Round by Round: A Nanobody Against a Streptomyces DUF6197 Protein

The residue that stands out on this site is W86, a tryptophan in a stretch of the target that also carries L88, L90 and L92. Beside it runs a helix with L113, L114 and H117, ending in the acidic pair E120 and E121. The target is a DUF6197 family protein from Streptomyces, and the binder is a nanobody. All structures and binding effects described here are predicted by computation; none has been measured in a laboratory.

Target sequence: MPEISKADVYRKAAEVIVRDGKTEGRLVEGTDRGTRDSEIIGRLVSGQGAVCAIGACARAEAELYGNLPVGEADLLYGRYSFGVDWDLGLGLKVYSIFAVNDDRHTSAEDIALLLKHRAEEIDGG

Starting nanobody: EVQLVESGGGLVQAGESLRLSCAASGSTSNILAMGWYRQPPGKQREGVAAISLINIKQYAESVKGRFAISKANAKNTVYLQMNSLRPEDTAVYYCKVRVLRHDYWGQGTQVTVSS

A model of the two together, with the target as the first chain:
């Protein structure tokens, strides 16, 4: 029975966010608080619009495995938790990937580097 | 592989300023953090200041308000502006860079602060 590899998801998500662009304050471009979960998830799976870090993970999982088994968009935040004290080295930590993503000075490439680093930590290598 | 070149060290009098530079070359597309450590005479190497790719900064308590770290991404260069220098800041200052999960060190530059 195949199980998903979070490391593979994060590496693919790094590619996705650079390819499709970074959005802020939402999982995927073109949605808001009133958007139905099925439309949010549909846009993620179909490749429509820029994504935040979590949205990139969702799209990456769908691309890698052909399936995203989540019916409620809010569940995606728990599915791709990066942890609280993510270590960047030299004693520097990321306490909230959401705050980092939503900072307008953080580029898609910055998020991709963080995703690649997280994947490497999971693999031990 | 990554190579680090420090510059800007020297001999100064207490109260003066110096600016250290560290330029990274080689496989630099994945730098996550850059920073400075120092080794005072007869003591262990200690952290001074660090900055991440996303501008998260940290300073040793003894240098807060006097030292400022910054970077120039286009040049893969980190700077340490050292103001109001004290004799106890005398040390060899080392640049350190994190590339993904690997750390690289510079060769060090001497800073000497006379009274």
């Amino acid at each position: 029975m195949p199980e998903i590899s979070k490391a593979d998801v994060y590496r693919k998500a790094a590619e996705v966010i650079v390819r499709d662009g970074k959005t802020e304050g939402r999982l995927v471009e073109g949605t808001d608080r009133g958007t139905r979960d099925s439309e949010i998830i549909g846009r993620l799976v179909s490749g429509q619009g820029a994504v935040c870090a979590i949205g990139a993970c969702a799209r990456a999982e769908a691309e890698l495995y052909g399936n995203l088994p989540v019916g409620e968009a809010d569940l995606l935040y728990g599915r791709y938790s990066f942890g609280v004290d993510w270590d960047l080295g030299l004693g520097l930590k990321v306490y909230s990937i959401f705050a980092v993503n939503d900072d307008r000075h953080t580029s898609a490439e910055d998020i991709a580097l963080l995703l690649k680093h997280r994947a490497e930590e999971i693999d031990g290598g | 592989e990554v190579q680090l070149v420090e510059s800007g060290g020297g001999l100064v009098q207490a109260g003066e300023s110096l600016r250290l530079s560290c330029a990274a070359s080689g496989s630099t597309s994945n730098i996550l953090a850059m920073g400075w450590y120092r080794q005072p005479p007869g003591k262990q190497r200690e952290g001074v200041a660090a900055i991440s790719l996303i501008n998260i900064k940290q300073y040793a308590e003894s240098v807060k308000g006097r030292f400022a770290i910054s970077k120039a991404n286009a040049k893969n260069t980190v700077y340490l502006q050292m103001n109001s220098l004290r004799p106890e800041d005398t040390a060899v200052y080392y640049c350190k860079v994190r590339v993904l999960r690997h750390d690289y060190w510079g060769q060090g530059t001497q800073v000497t602060v006379s009274s």

Numbers run sequentially along each chain. In the starting model, the binder's CDR1 residues N30 and L32 lie against the target's L113, with L32 also reaching H117. A33, Y37, A50 and K96 gather around L90. In CDR2, L53 touches L88, L113 and L114, I54 meets V100, D110 and L114, and Q58 rests on L92. From CDR3, R98 sits by G89 and R101 by G125. Each round below is compared with the working design, the best one so far.

1. Round 1 makes one replacement, A33V, in CDR1. It ranks about level with the starting nanobody, which remains the working design. A33 sits against L90 on the target; V33 lies on W86 and L88 instead, in a shifted pose. N30 and L32 let go of L113, while L32 finds W86 and N30 reaches E120 and H117. Contacts gained and lost may roughly cancel.

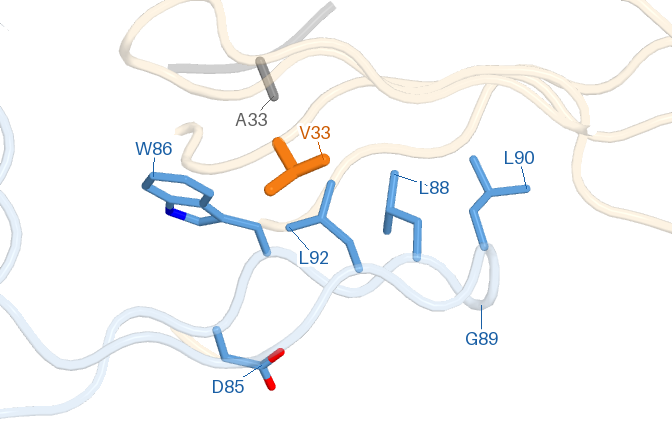
Close-up of A33V with target residues W86, L88 and L90; the old side chain is gray, the new one orange and the target blue. Throughout, dashed lines are the polar contacts of just the one model drawn; some don't hold up in repeat predictions, and the text doesn't count them.

2. Round 2 pairs S52R in CDR2 with K96V in CDR3. The pair ranks far worse, and the working design stands. S52 makes only slight contact with L88 and L92, whereas K96 lies along L90. With both changed, the model finds no trustworthy placement. Arginine brings bulk and charge to a spot held by a small serine, which may contribute, but the two effects cannot be separated.

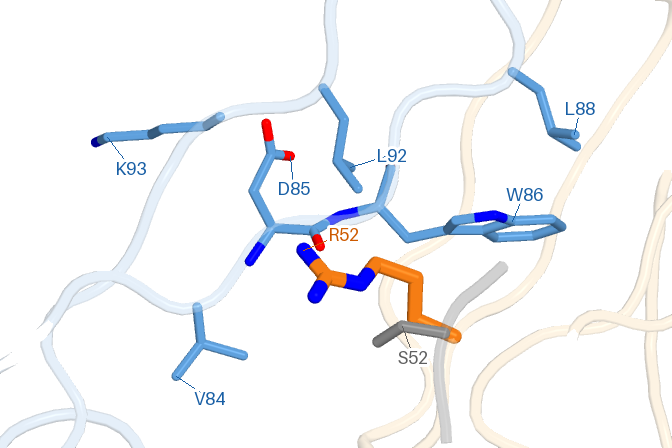
Close-up of S52R with target residues W86, L88 and L92.

3. Round 3 combines S29A in CDR1, L53Y in CDR2 and D103A in CDR3. The modelled interface deteriorates sharply, so nothing is carried forward. S29 and D103 touch the target only lightly, at L113 and L90. L53 is the substantial contact, set among the target's L88, L113 and L114. Tyrosine is larger and more polar than leucine, a plausible problem in such greasy company, though no single replacement can be blamed.

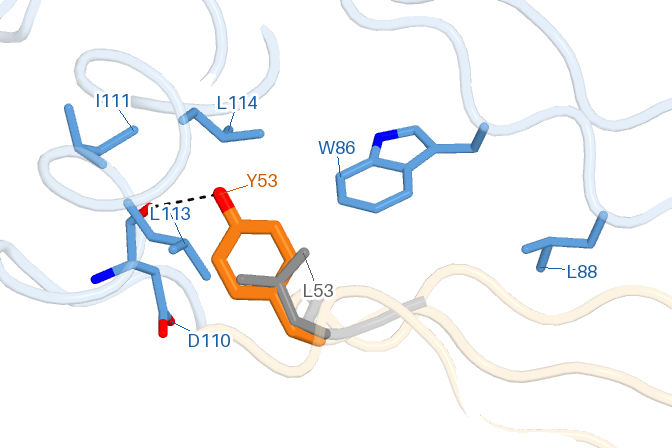
Close-up of L53Y with target residues L88, L113 and L114.

4. Round 4 brings G35D, at the end of CDR1, together with D103E in CDR3. This variant is predicted to diminish binding severely, and the working design is kept. Both original residues have only slight contact with the target's L90, and the modelled complex loses its definition once they change. Glycine has no side chain, so aspartate adds bulk where there was none; that is a possible cause, with D103E as an unresolved partner.

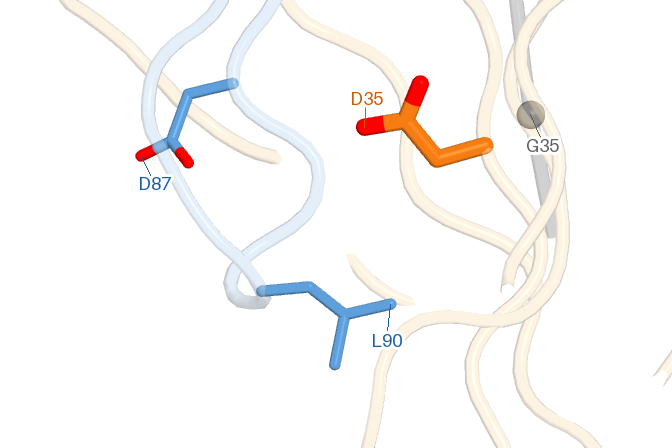
Close-up of G35D with target residues D87 and L90.

5. Round 5 returns to the same glycine with G35F and adds R101E in CDR3. Again the result ranks far worse, and the working design does not change. R101 rests on G125 near the target's C-terminal end; its replacement reverses the charge close to the acidic E120 and E121. Phenylalanine, like aspartate before it, puts bulk at position 35. Either change could be harmful, and the lack of a dependable pose leaves the question open.

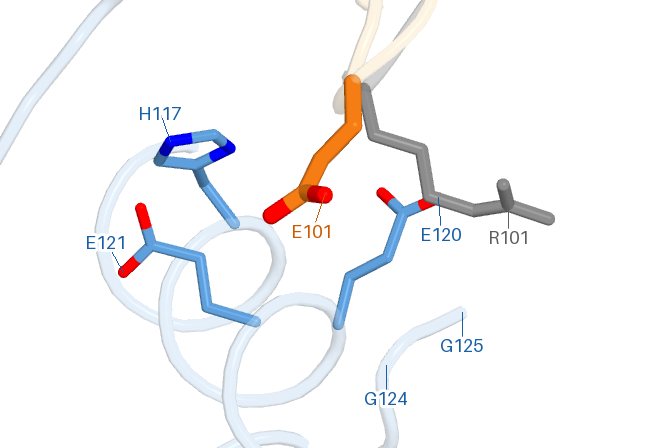
Close-up of R101E, laid onto the earlier design's pose, with target residues E120, E121 and G125.

6. Round 6 joins N30D in CDR1 to Q58N in CDR2. The pair ranks better and becomes the working design. D30 keeps N30's contact with L113 and adds a salt bridge to the target's K116, an expected match of opposite charges. N58 gives up Q58's packing on L92 for a side-chain hydrogen bond to the backbone of G91. L100 also comes to rest on H117. How much each replacement contributes is unknown.

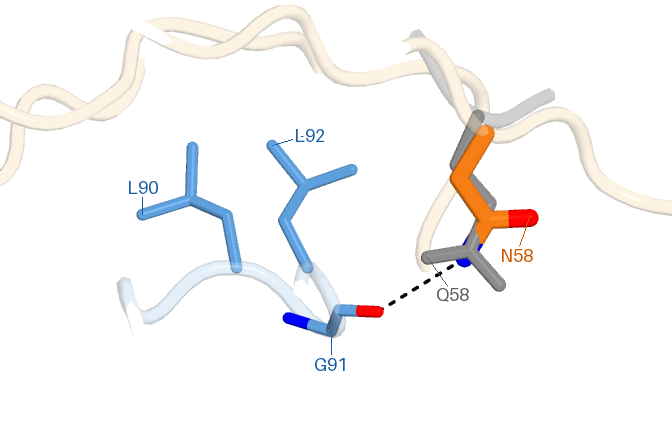
Close-up of Q58N with target residues L90, G91 and L92.

7. Round 7 applies I31F in CDR1 and N58T in CDR2. The modelled interface improves, and both replacements are carried forward. T58 trades the hydrogen bond at G91 for packing on L90 and L92, where its methyl group probably suits the leucines. F31 makes no steady contact with the target. The pose shifts: D30 loses L113 and its salt bridge with K116, while L32 and A33 settle on W86 and S29 bonds to E120. The credit remains shared.

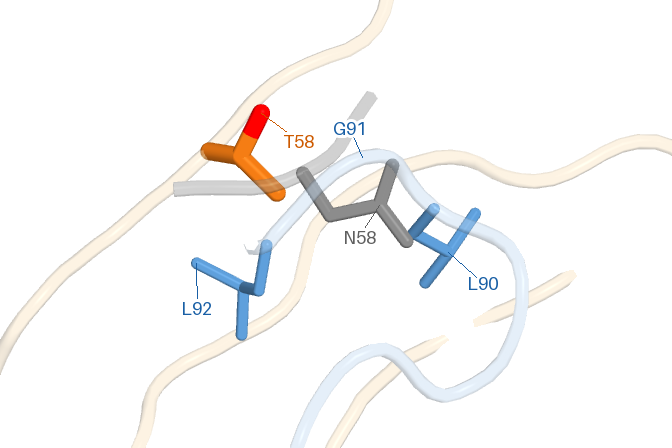
Close-up of N58T with target residues L90, G91 and L92.

8. Round 8 tests A33V again, now with I56V in CDR2. It ranks far worse, and the working design is retained. Both positions keep their listed partners: residue 33 on W86 and L88, residue 56 on W86. The differences lie nearby, where Y37 moves from L90 to L88 and A50 loses L90 and L92. These contacts do not fully explain so large a drop, nor do they show which valine matters.

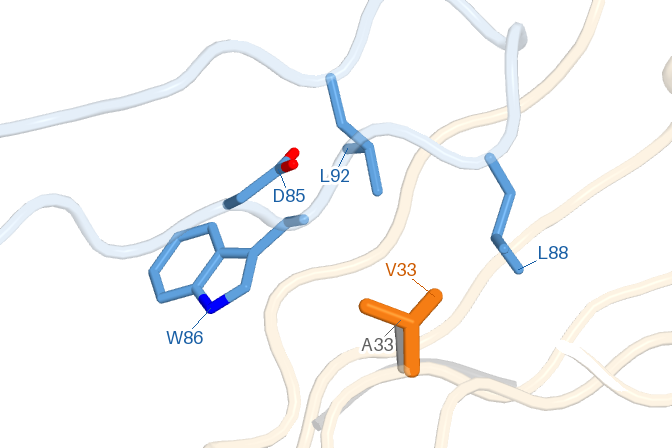
Close-up of A33V with target residues W86, L88 and L92.

9. Round 9 makes a single replacement at that CDR2 position, I56Y. It is predicted to boost binding and becomes the working design. I56 packs on W86 alone; Y56 keeps that contact, adds Y95, and forms hydrogen bonds with D103 and T106 of the target. Tyrosine offers both an aromatic ring and a polar hydroxyl, which likely suits this mix of aromatic and polar neighbors. With nothing else changed, the predicted gain belongs to Y56.

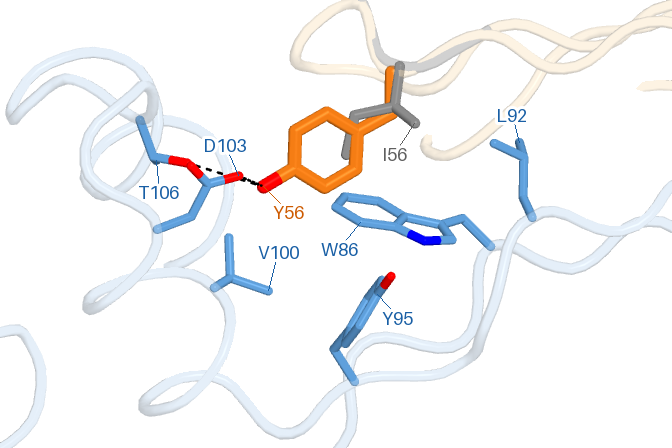
Close-up of I56Y with target residues W86, Y95, D103 and T106.

10. Round 10 puts L32F in CDR1 beside L53Q in CDR2. The combination ranks far worse and is not carried forward. In the working design L32 lies on W86 and H117, and L53 on L113. After the change, neither has a position that can be relied on. Glutamine puts a polar amide where a greasy side chain met a leucine, which may be costly, but this round alone cannot tell whether F32 is also at fault.

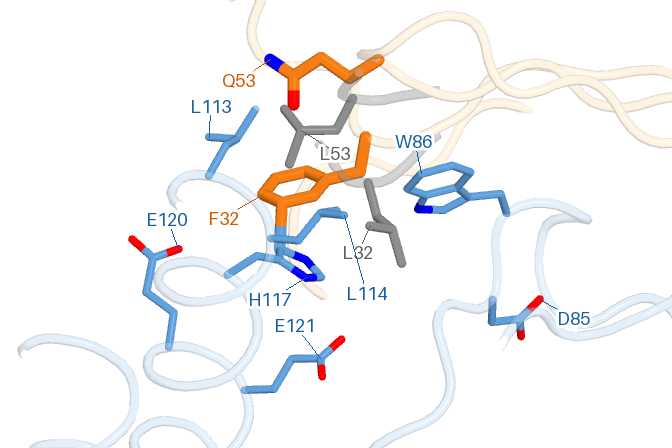
Close-up of L32F and L53Q with target residues W86, L113 and H117.

11. Round 11 changes three residues: S52F and I54R in CDR2, and D103R in CDR3. The modelled interface deteriorates badly, leaving the working design in place. F52 holds S52's contact with W86 and adds V84, and R103 gains a salt bridge with D85. At position 54, however, isoleucine's packing on W86, D110 and L114 gives way to a backbone hydrogen bond to D110. Y37 and A50 also leave L90. Losing the greasy side chain at 54 may outweigh the new contacts, though the three effects stay entangled.

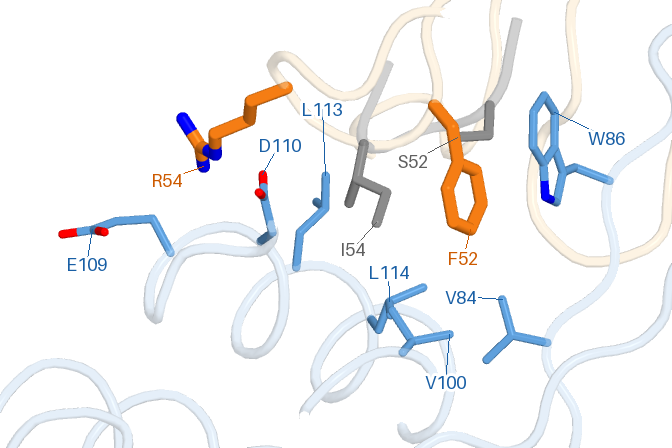
Close-up of I54R and S52F with target residues V84, W86, D110 and L114.

12. Round 12 joins I54T in CDR2 to K96R in CDR3. Predicted binding falls steeply, and the working design remains. I54 packs on W86, D110 and L114; K96 lies on L88 and hydrogen-bonds to its backbone. The variant yields no pose worth interpreting. Threonine is smaller and more polar than isoleucine, a likely handicap here, while arginine at least keeps lysine's positive charge. Their separate effects are unresolved.

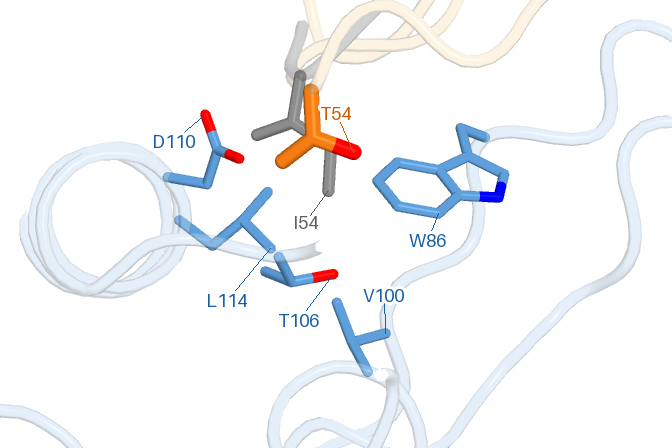
Close-up of I54T, laid onto the earlier design's pose, with target residues W86, D110 and L114.

13. Round 13 revisits S52R, this time with L100F in CDR3. The pair ranks far worse, so neither replacement is kept. S52 packs on W86, and L100 lies against E120 and E121; in the variant, the placement of both is lost. As in the earlier round with S52R, a large charged side chain replaces a small one, which could be the trouble, but S52R has again arrived with a partner.

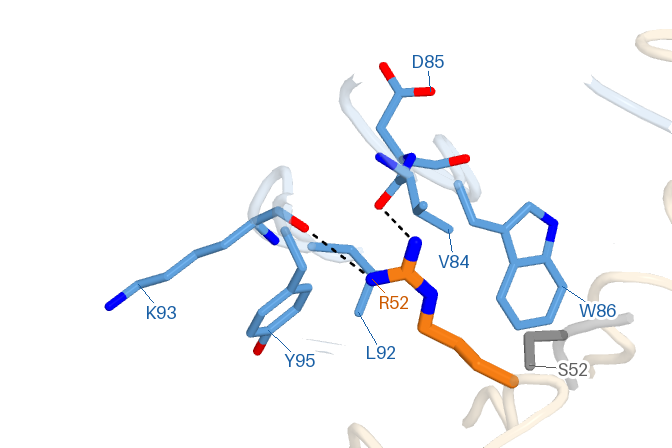
Close-up of S52R with target residues V84, W86 and L92.

14. Round 14 makes L53Q alone. By itself it is predicted to diminish binding severely, and the working design is unchanged. L53 rests on the target's L113, and with glutamine there the model no longer settles on a clear pose. The likeliest reason is polarity: an amide is a poor substitute for leucine against another leucine. This also shows that L53Q is enough to account for a large loss without F32.

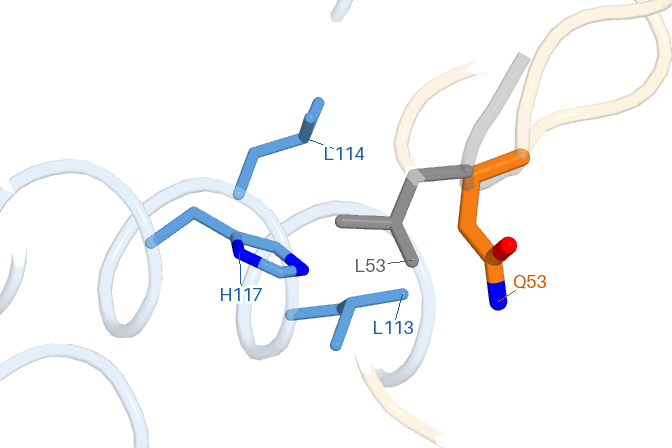
Close-up of L53Q with target residues L113, L114 and H117.

15. Round 15 combines L32F and A33V in CDR1 with V99I in CDR3. It ranks better and becomes the working design. F32 keeps L32's contacts with W86 and H117, adds V84 and D85, and its backbone hydrogen-bonds to W86. V33 stays on W86 and L88, while I99 has no steady contact. The broader aromatic side chain at 32 probably helps, but the gain belongs to the trio. K96 loses its hydrogen bond to L88, a cost evidently outweighed in the prediction.

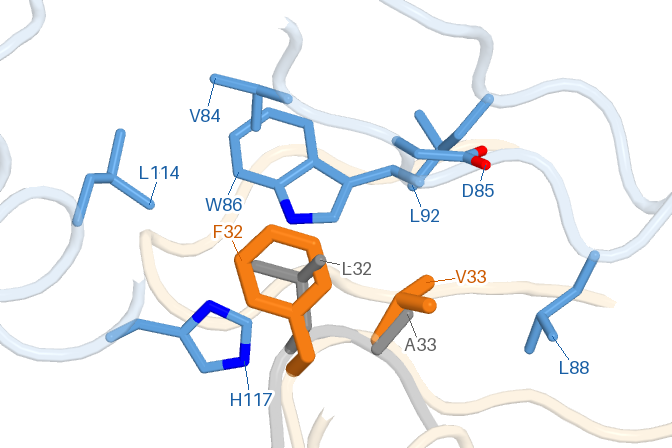
Close-up of L32F and A33V with target residues V84, D85, W86, L88 and H117.

16. Round 16 makes one replacement in CDR3, R98Y. The variant ranks far worse, and the working design is kept. R98 forms a salt bridge with D85 and side-chain hydrogen bonds to the backbones of D85 and D87. Y98 only grazes L88 and E121. Tyrosine has no positive charge to offer D85, the probable heart of the loss. Around it, F32 gives up its backbone bond to W86, and A50 leaves L90 and L92.

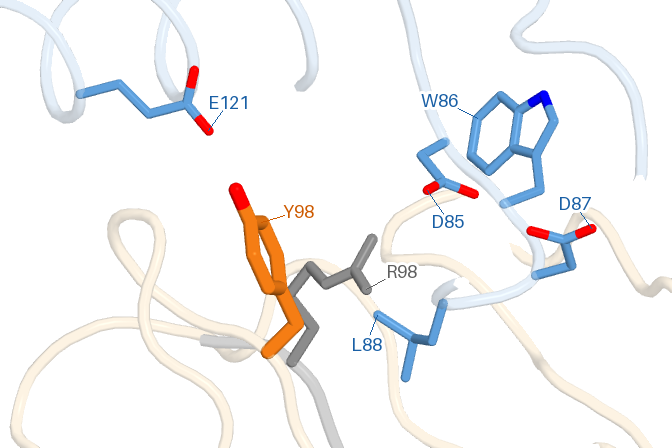
Close-up of R98Y with target residues D85, D87, L88 and E121.

The best design overall is therefore the one from round 15, carrying N30D, I31F, L32F, A33V, I56Y, Q58T and V99I relative to the start. It ranks far better than the starting nanobody, with a confidently modelled interface.

Final nanobody: EVQLVESGGGLVQAGESLRLSCAASGSTSDFFVMGWYRQPPGKQREGVAAISLINYKTYAESVKGRFAISKANAKNTVYLQMNSLRPEDTAVYYCKVRILRHDYWGQGTQVTVSS

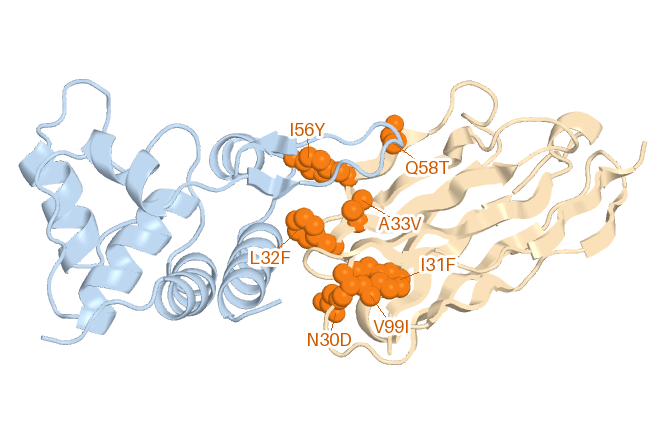
The whole final complex, with the target pale blue, the binder pale orange and the side chains that differ from the start shown as orange spheres.

What this target wants, according to the predictions, is a greasy and aromatic surface around W86, with positive charge placed beside its acids. The clearest lessons come from single replacements. Position 56 favors tyrosine, which pairs ring contacts on W86 with hydrogen bonds to D103 and T106. Position 53 needs leucine against L113, not glutamine. Position 98 needs arginine for D85, not tyrosine.

Other advice is more tentative because edits came together. Phenylalanine at 32 and valine at 33 sit well around W86 in the final model, yet valine at 33 is neutral alone and part of a failure with I56V. Isoleucine at 54 looks worth keeping, since both arginine and threonine appear only in failed combinations. Threonine at 58 suits the G91 and L92 edge. Small residues seem safest at 35 and 52, where every larger one tried belongs to a losing set. Lysine at 96, leucine at 100 and arginine at 101 also merit caution: R101 pairs with E121, although R118 brings a like charge close by. Above all, the predictions favor avoiding polar side chains against the helix leucines and giving up the positive charge that faces D85.